Researcher: The target is phosphopantetheine adenylyltransferase from Faecalicoccus, an enzyme of coenzyme A biosynthesis.

Its sequence is: MKKACFCGTFDPVTQGHLDLIQRATRLFDEVVVVIGVNSDKHTMFPLDQRKKWLEESLKDLCHVTVQAHAGLATEICKEIKANVLIRGVRNGVDLEYEKNMAAMNHLLDPSIETVILLASEDKMHCSSSNVREFLRYNRDVSQMVPACVAKDLKEGGKA

The starting design is a 75-residue minibinder: QPYDGVDPFEVAPEIPDDLTVEIHASGPVPPSDDDDFRGRRMVFFVVRDADGRLRAILQVFVDRDGNVEYRIIRK

This is the structural model for those sequences.
């Protein structure tokens, strides 16, 4: 059985993330979506909210679960017994960075393989950073995020 | 420049100087949401003992002004 880990901040989860996770379920028997909690980094949305949005957005996908974990990606993979770390890339700069991170992770734990999925052409604009930028300028993000996110943003203010 | 312009022992003095330090990779940190060091250059060092065993990974983040932050991942 092949279990993969898809890690990210998901601040918020986007249609780009959903596309990648859905495609990952066609390649692996189980996908664990992990919200990383490793930093004091300022997020726009609290962890409980980001987790709720992921769970609601992914509820209809078989063999997909959501967890929150602290620690290195390799340590998380070991804890959940996943031997594949999935990363998504949109462009060459992302790829260069992810290649370097994969090299580091391989040195730390050679049993963990990094698989890179390329963003779908029609989802490349659907990044969390783009969503947060649109929100800063009071622009509509409903086409870039899952429906549950869009709904909460309209009820909660700036969408 | 032998360490991509970064002296790992000056940056991270807690690394014992009897360990072997080798640059493994460097490159930009993309403007993404998943890293506190976006917009910086990352320089990545492998720290090994005399037997060649990995003892640590040193990540060094360098901003445009040359200011440095780092993380040590110990094995």
């Amino acid at each position: 059985m092949k279990k993969a880990c898809f890690c990210g901040t998901f601040d918020p989860v986007t249609q780009g993330h959903l596309d990648l996770i859905q495609r990952a379920t066609r390649l692996f028997d189980e996908v664990v979506v992990v919200i990383g909690v490793n930093s004091d980094k300022h997020t726009m949305f609290p962890l409980d909210q980001r987790k709720k949005w992921l769970e609601e957005s992914l509820k209809d996908l078989c063999h997909v679960t959501v967890q929150a974990h602290a620690g290195l990606a390799t340590e998380i993979c070991k804890e959940i017994k996943a031997n594949v770390l999935i990363r998504g890339v949109r462009n060459g700069v992302d790829l260069e960075y992810e290649k370097n991170m994969a090299a580091m992770n391989h040195l730390l734990d050679p049993s963990i393989e990094t698989v890179i999925l390329l963003a779908s052409e029609d989802k490349m604009h659907c990044s969390s950073s783009n969503v947060r930028e649109f929100l800063r300028y009071n622009r509509d993000v409903s086409q870039m995020v899952p429906a549950c996110v869009a709904k909460d943003l309209k009820e909660g203010g700036k969408a | 420049q032998p360490y991509d312009g970064v002296d790992p022992f000056e940056v991270a003095p807690e690394i014992p100087d009897d360990l072997t330090v080798e640059i493994h990779a460097s490159g930009p940190v993309p403007p993404s949401d998943d890293d506190d060091f976006r917009g910086r250059r990352m320089v990545f060092f492998v720290v090994r003992d005399a037997d060649g065993r990995l003892r640590a990974i040193l990540q060094v983040f360098v901003d445009r002004d040359g200011n440095v932050e780092y993380r040590i991942i110990r094995k």

Where does it sit?

Modeller: The binder's strands lie against a largely hydrophobic helical surface that includes target Tyr97, Met101, Met104, Leu107 and Leu108. An acidic binder loop reaches a polar region around target Thr9, Lys41, Ser129 and Arg132. All structures and binding outcomes here are computed predictions, not measurements. Each trial is compared with the best design so far, the template.

Researcher: The first trial is D34V+V46L. What do the original residues touch?

Modeller: Binder Asp34 hydrogen-bonds to target Thr9 and forms a salt bridge with target Arg87, while binder Val46 grazes target Leu107. Computed binding goes down. Val34 only brushes Thr9, and Leu46 adds no real contact. Losing the aspartate's polar bonds is the likelier cause, though the mutations aren't separated.

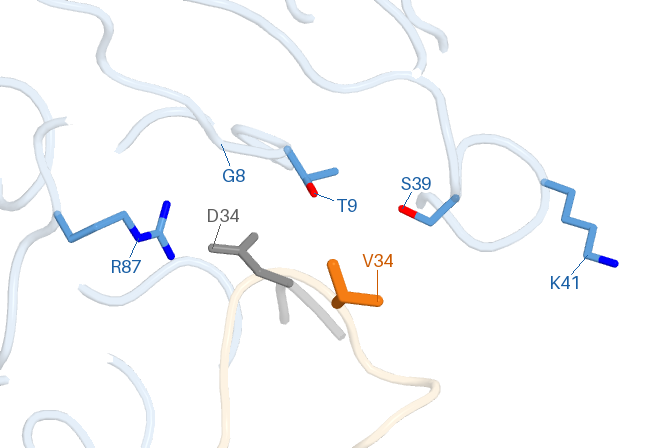
D34V beside target Thr9, Lys41 and Arg87, with the old side chain gray, the new one orange and target residues blue. Only one of the repeated predictions is pictured each time, with dashes for its possible hydrogen bonds; the discussion ignores those that don't recur across predictions.

Researcher: What about Q59L, where the binder's third strand rests a glutamine on target Met104?

Modeller: It is predicted to be beneficial and becomes the template. Leu59 keeps that contact, and binder Pro30 gains one with target Val93, although binder Asp33 and Asp34 each give up a polar interaction. A nonpolar leucine probably suits the methionine better than an amide does.

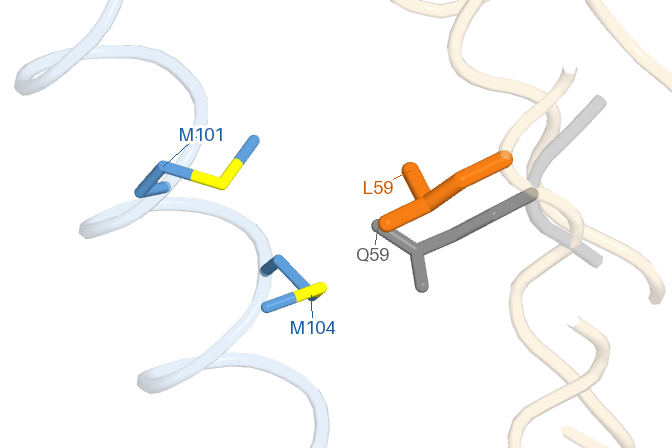
Q59L with target Met101 and Met104.

Researcher: Binder Ala25, on the first strand, just reaches target Asn100. What does A25S do?

Modeller: The prediction is neutral, so the template keeps alanine. The serine hydrogen-bonds to Asn100, while binder His24 loses its packing against target Ala103. The new bond may only repay the cost of taking polar groups out of water.

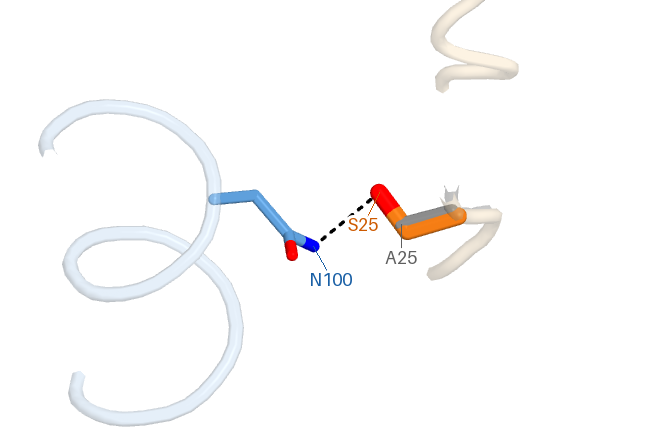
A25S next to target Asn100.

Researcher: And S32D? That binder loop serine lightly touches target Ser129 and Arg132.

Modeller: It scores level with the template and isn't kept. Asp32 makes a salt bridge with target Arg90, but hydrogen bonds disappear between the binder's Pro31 backbone and Arg90, and between binder Asp33 and target His17. It looks like an even trade.

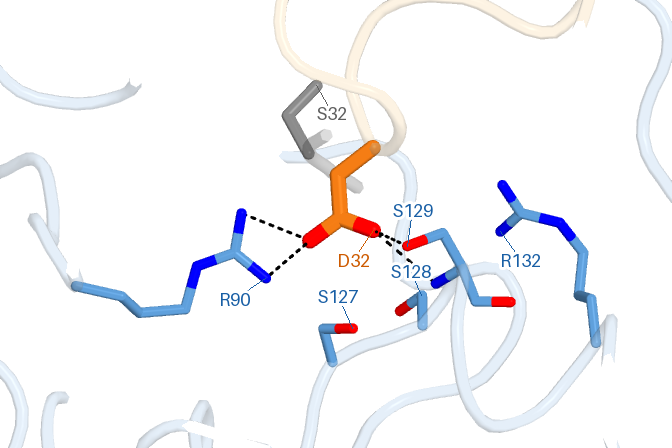
S32D among target Arg90, Ser129 and Arg132.

Researcher: In the template, binder Asp34 skims target Thr9 and Lys41, and binder Leu54 lies against target Leu107. How does D34E+L54R fare?

Modeller: It comes out far behind in the prediction. Yet Glu34 makes fuller contact with target Gly8, Thr9 and Lys41, and Arg54 hydrogen-bonds to the Leu107 backbone. Putting a charge on a hydrophobic patch may be costly, or the longer acid may strain its loop. More contacts need not mean a better design.

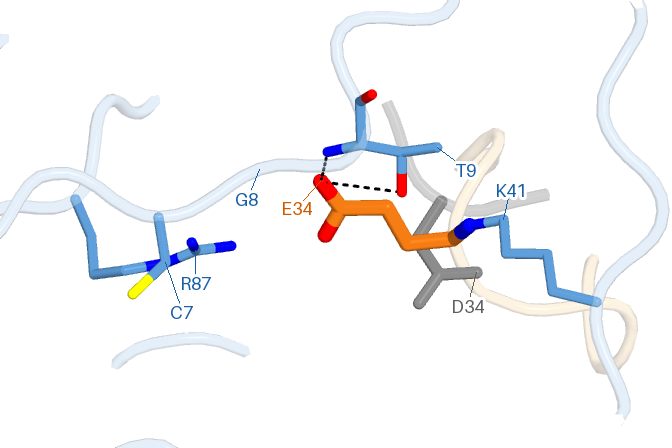
D34E with target Gly8, Thr9 and Lys41.

Researcher: L59I+R71P changes the binder leucine on target Met104 and a fourth-strand arginine with no lasting target contact. What happens?

Modeller: Computed binding drops sharply, and the binder can't be placed reliably, so there are no new contacts to read. Proline lacks the backbone hydrogen used in strand pairing and may disrupt the sheet, but the isoleucine could contribute too.

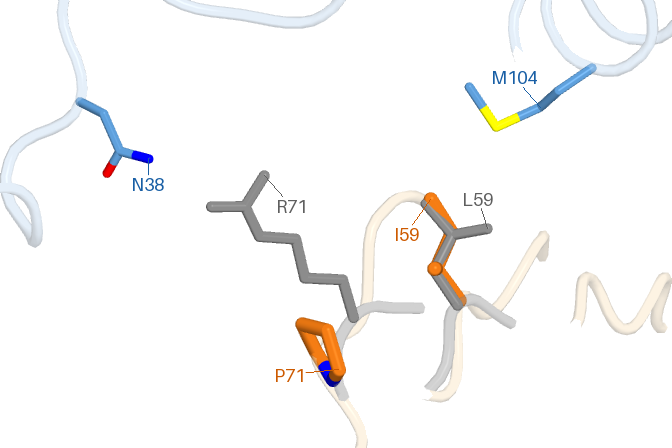
L59I+R71P with target Asn38 and Met104.

Researcher: What do the old residues do in I23M+R38Y, and what follows?

Modeller: Binder Ile23 has no stable target contact, and binder Arg38 sits near the like charges of target Arg132 and Arg136. The pair scores above the template and is carried forward. Neither new residue holds a target contact, but binder Asp33 gains hydrogen bonds with target Thr9 and Arg132. Relieving repulsion plausibly lets the acidic loop settle, though Met23 may share the credit.

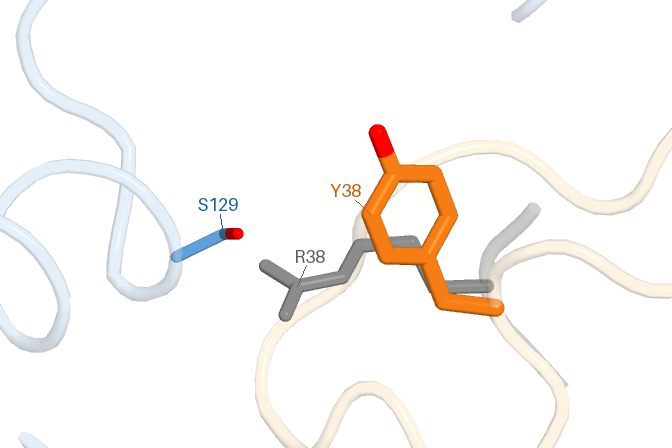
R38Y with target Ser129.

Researcher: Binder Val29 sits against target Tyr97, and binder Lys75 is at the fringe of target Leu107 and Leu108. What about V29F+K75L?

Modeller: It is predicted to be strongly deleterious, and no trustworthy arrangement of the complex emerges. Phenylalanine may be too bulky beside Tyr97, but this trial alone can't assign blame.

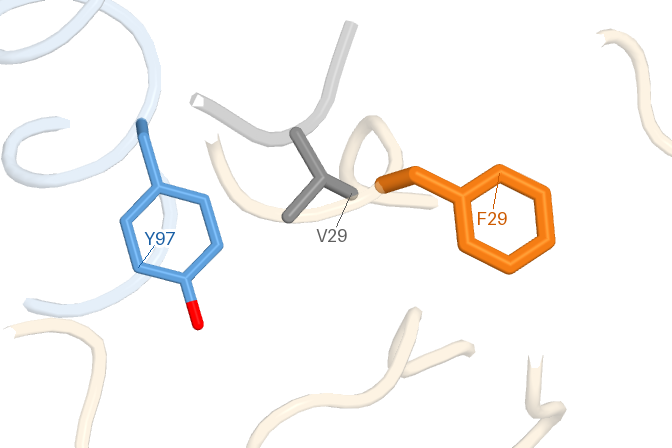
V29F beside target Tyr97.

Researcher: And D36V+V46I? Binder Asp36 now has no regular target partner, and binder Val46 only grazes target Leu107.

Modeller: Computed binding is essentially unchanged, and the template stays. Val36 meets target Lys41, Ile46 packs against Leu107, and binder Arg71 gains a salt bridge with target Asp40. The contacts don't explain why these additions bring no benefit.

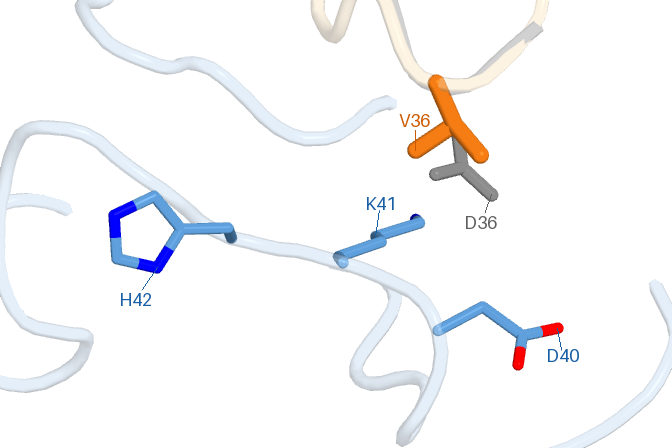
D36V near target Asp40, Lys41 and His42.

Researcher: V29I+K75L returns to the binder valine on target Tyr97 and the terminal lysine near target Leu108. How does it compare?

Modeller: It scores below the template. Ile29 stays on Tyr97 and Leu75 packs against Leu108, while binder Phe44 loses touch with target Asn100. Either mutation could cause the decline. Since V29F+K75L shares the leucine and falls further, position 29 appears to tolerate isoleucine better than phenylalanine.

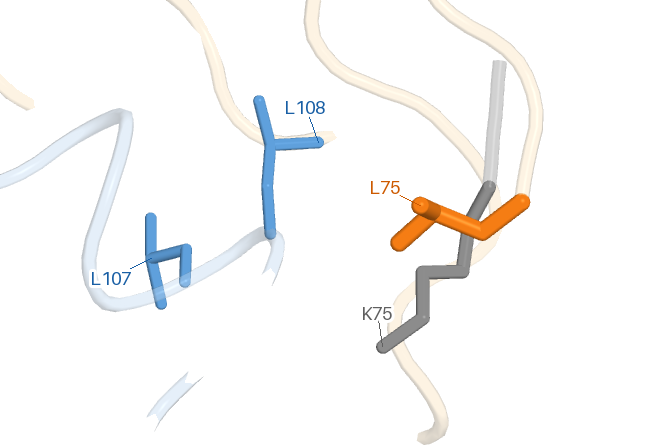
K75L with target Leu107 and Leu108.

Researcher: Binder Phe37 is a loop residue with no persistent target contact. What does F37D do?

Modeller: Computed binding goes down. Asp37 doesn't engage the target either, but its neighbours rearrange. Binder Asp33 loses hydrogen bonds to the backbone of target Thr9 and Phe10, and binder Asp35 loses its bond to target Ser129, although binder Asp36 gains a salt bridge with target Arg132. The phenylalanine may help hold the loop in shape.

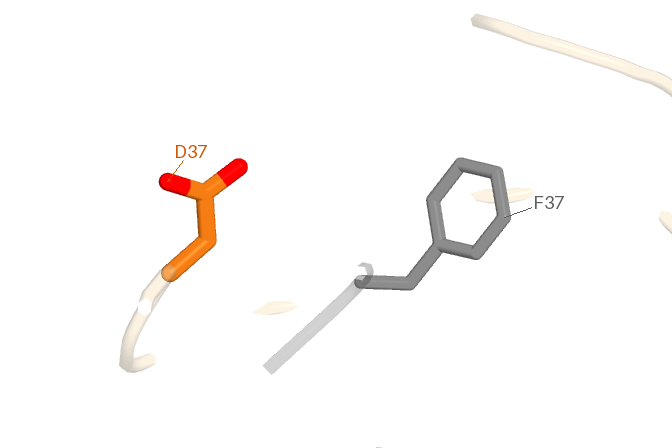
F37D, with the old binder laid onto the new pose and no target residue near enough to draw.

Researcher: Binder Pro28 brushes target Val93 and Tyr97, and binder Leu59 rests on target Met104. What comes of P28G+L59V?

Modeller: The design falls far behind in the prediction and sits differently on the target. Val59 leaves Met104 and only skims target Leu72 and Leu108, while Gly28 hardly reaches Tyr97. Valine may be too short, and glycine may loosen the first strand.

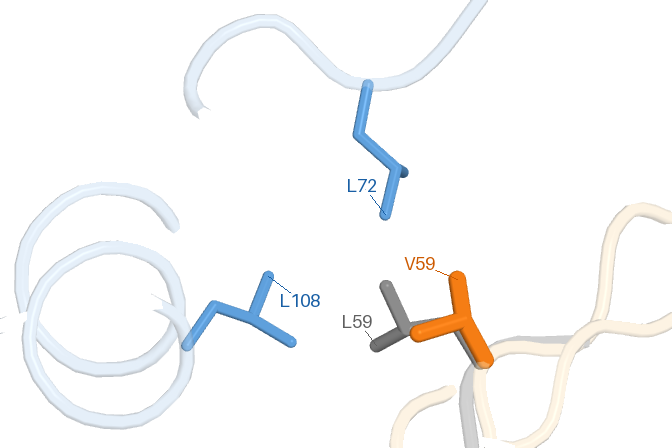
L59V with target Leu72 and Leu108, the old binder overlaid on the new pose.

Researcher: What about M42L+L54M? Binder Met42 spans target Tyr97 and Met101, and binder Leu54 contacts target Leu107.

Modeller: It scores far below the template. Leu42 keeps Tyr97 but loses Met101, whereas Met54 touches both target Leu107 and Leu108. Binder Asp34 also stops packing against target Thr9. Methionine's reach at position 42 probably matters, though that mutation isn't tested alone.

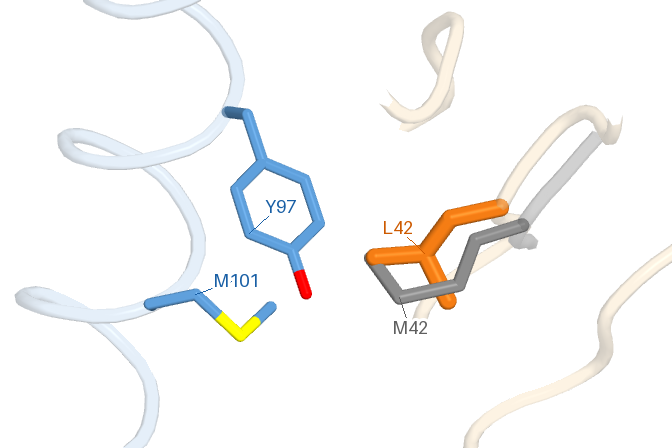
M42L with target Tyr97 and Met101.

Researcher: Binder Pro30 lies against target Asp94 and Tyr97. How does P30E do?

Modeller: Computed binding falls steeply, leaving no dependable placement for the binder. Glutamate would bring a negative charge near Asp94 and remove a rigid ring at the start of the loop, and either could account for the result.

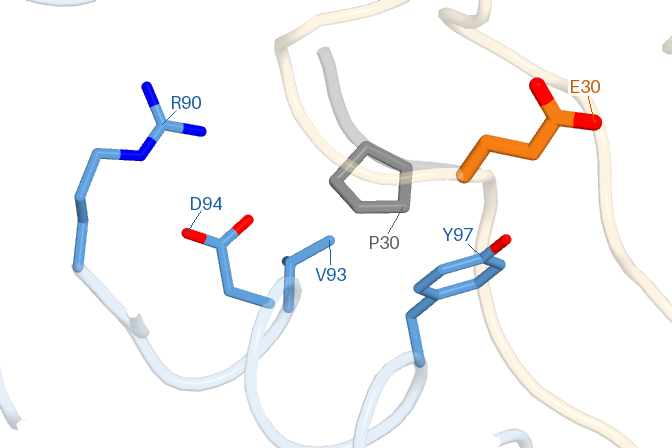
P30E among target Arg90, Val93, Asp94 and Tyr97.

Researcher: P28E+L59A alters the binder proline bordering target Val93 and Tyr97, along with the leucine on target Met104. What is the result?

Modeller: The pair is predicted to be highly deleterious. Glu28 retains the same faint contacts, but Ala59 no longer engages the target. Lost packing against Met104 would fit both this and the valine variant, although both also replace binder Pro28.

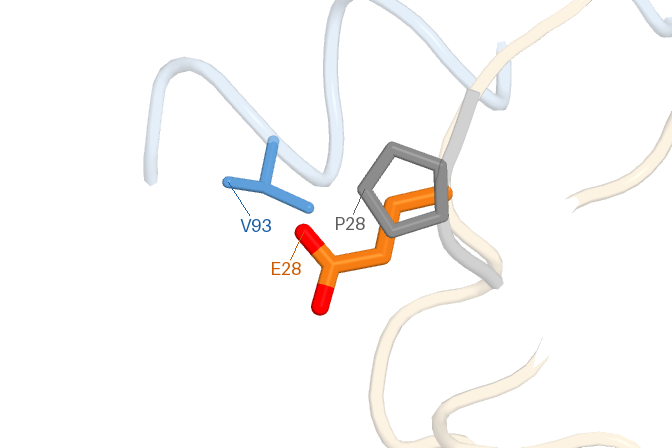
P28E near target Val93.

Researcher: A25S comes up on the current template, where binder Ala25 packs against target Asn100. What happens here?

Modeller: It comes out ahead in the prediction and becomes the template. Ser25 again hydrogen-bonds to Asn100, this time with no contact lost elsewhere. The templates differ by I23M+R38Y, which may position the strand to profit from the bond. A mutation that is neutral in one background can help in another.

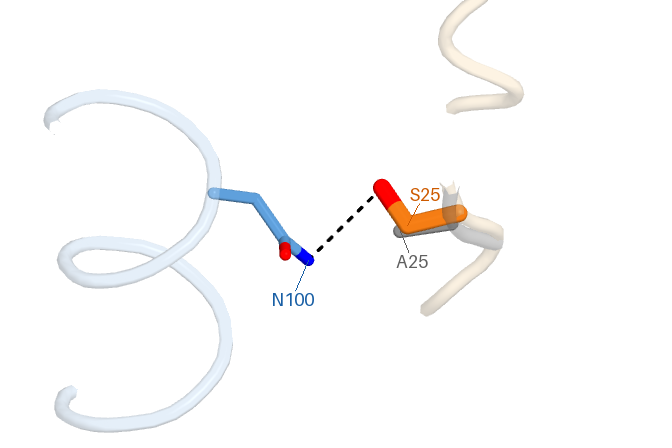
A25S and target Asn100.

Researcher: Binder Asp34 now hydrogen-bonds to target Thr9 and pairs with target Lys41, while binder Ile57 touches target Met104, Leu107 and Leu108. What does D34Q+I57A do?

Modeller: Computed binding goes down a long way. Gln34 shifts to target Arg87 and Gly88, Ala57 retains only Met104, and binder Asp33 trades target Thr9 and Phe10 for Ser128. Both the polar and hydrophobic patches are disturbed, so either mutation may be responsible.

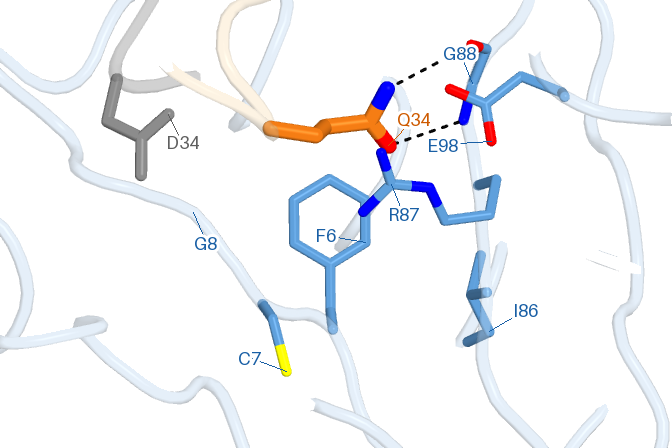
D34Q with target Gly8, Arg87 and Gly88, the old binder superimposed on the new pose.

Researcher: And V29W, at the binder valine on target Tyr97?

Modeller: It scores far below the template. Trp29 still contacts Tyr97, but binder Asp33 loses its hydrogen bonds to the backbone of target Thr9 and Phe10. The large ring probably displaces the adjoining loop. Limited room here would also fit the phenylalanine and isoleucine variants.

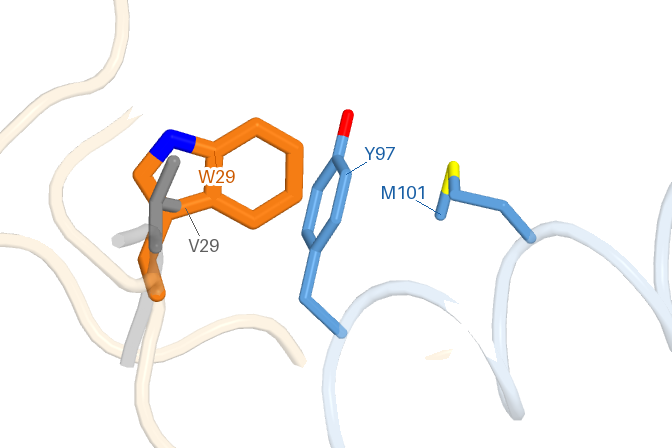
V29W with target Tyr97 and Met101.

Researcher: Which design is best overall?

Modeller: The one carrying I23M+A25S+R38Y+Q59L. Its computed binding is far above that of the starting design, and its interface is predicted with confidence.

Its sequence is: QPYDGVDPFEVAPEIPDDLTVEMHSSGPVPPSDDDDFYGRRMVFFVVRDADGRLRAILLVFVDRDGNVEYRIIRK

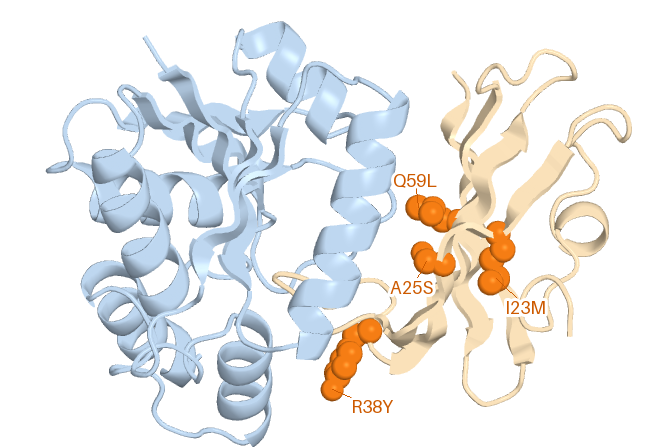
The whole final complex, with the target pale blue, the binder pale orange and side chains that differ from the start as orange spheres.

Researcher: So what does this target want from a binder?

Modeller: On the helical surface, the predictions favor closely fitted hydrophobic side chains. Binder Val29 and Pro30 meet target Tyr97, and binder Met42 reaches target Met101. Binder Phe44, Ile57 and Leu59 cover target Met104, while binder Val46, Leu54 and Ile73 extend the patch across target Leu107 and Leu108. Leucine at 59 has support from a single mutation, as does serine at 25 facing target Asn100, though only in the later background.

In the polar region, they favor an acidic loop, with binder Asp33 at target Thr9, Phe10 and His17, binder Asp34 at target Thr9 and Lys41, and binder Asp35 at target Ser129 and Arg132. Binder Phe37 seems to support that loop, and an uncharged residue at 38 probably suits the nearby target arginines.

The predictions argue against aromatic bulk at binder position 29 and acids at 30 or 37. Shortening 42, 57 or 59, putting a charge at 54, placing proline at 71, or replacing Pro28 or Asp34 also looks unfavorable, though that evidence comes only from paired mutations.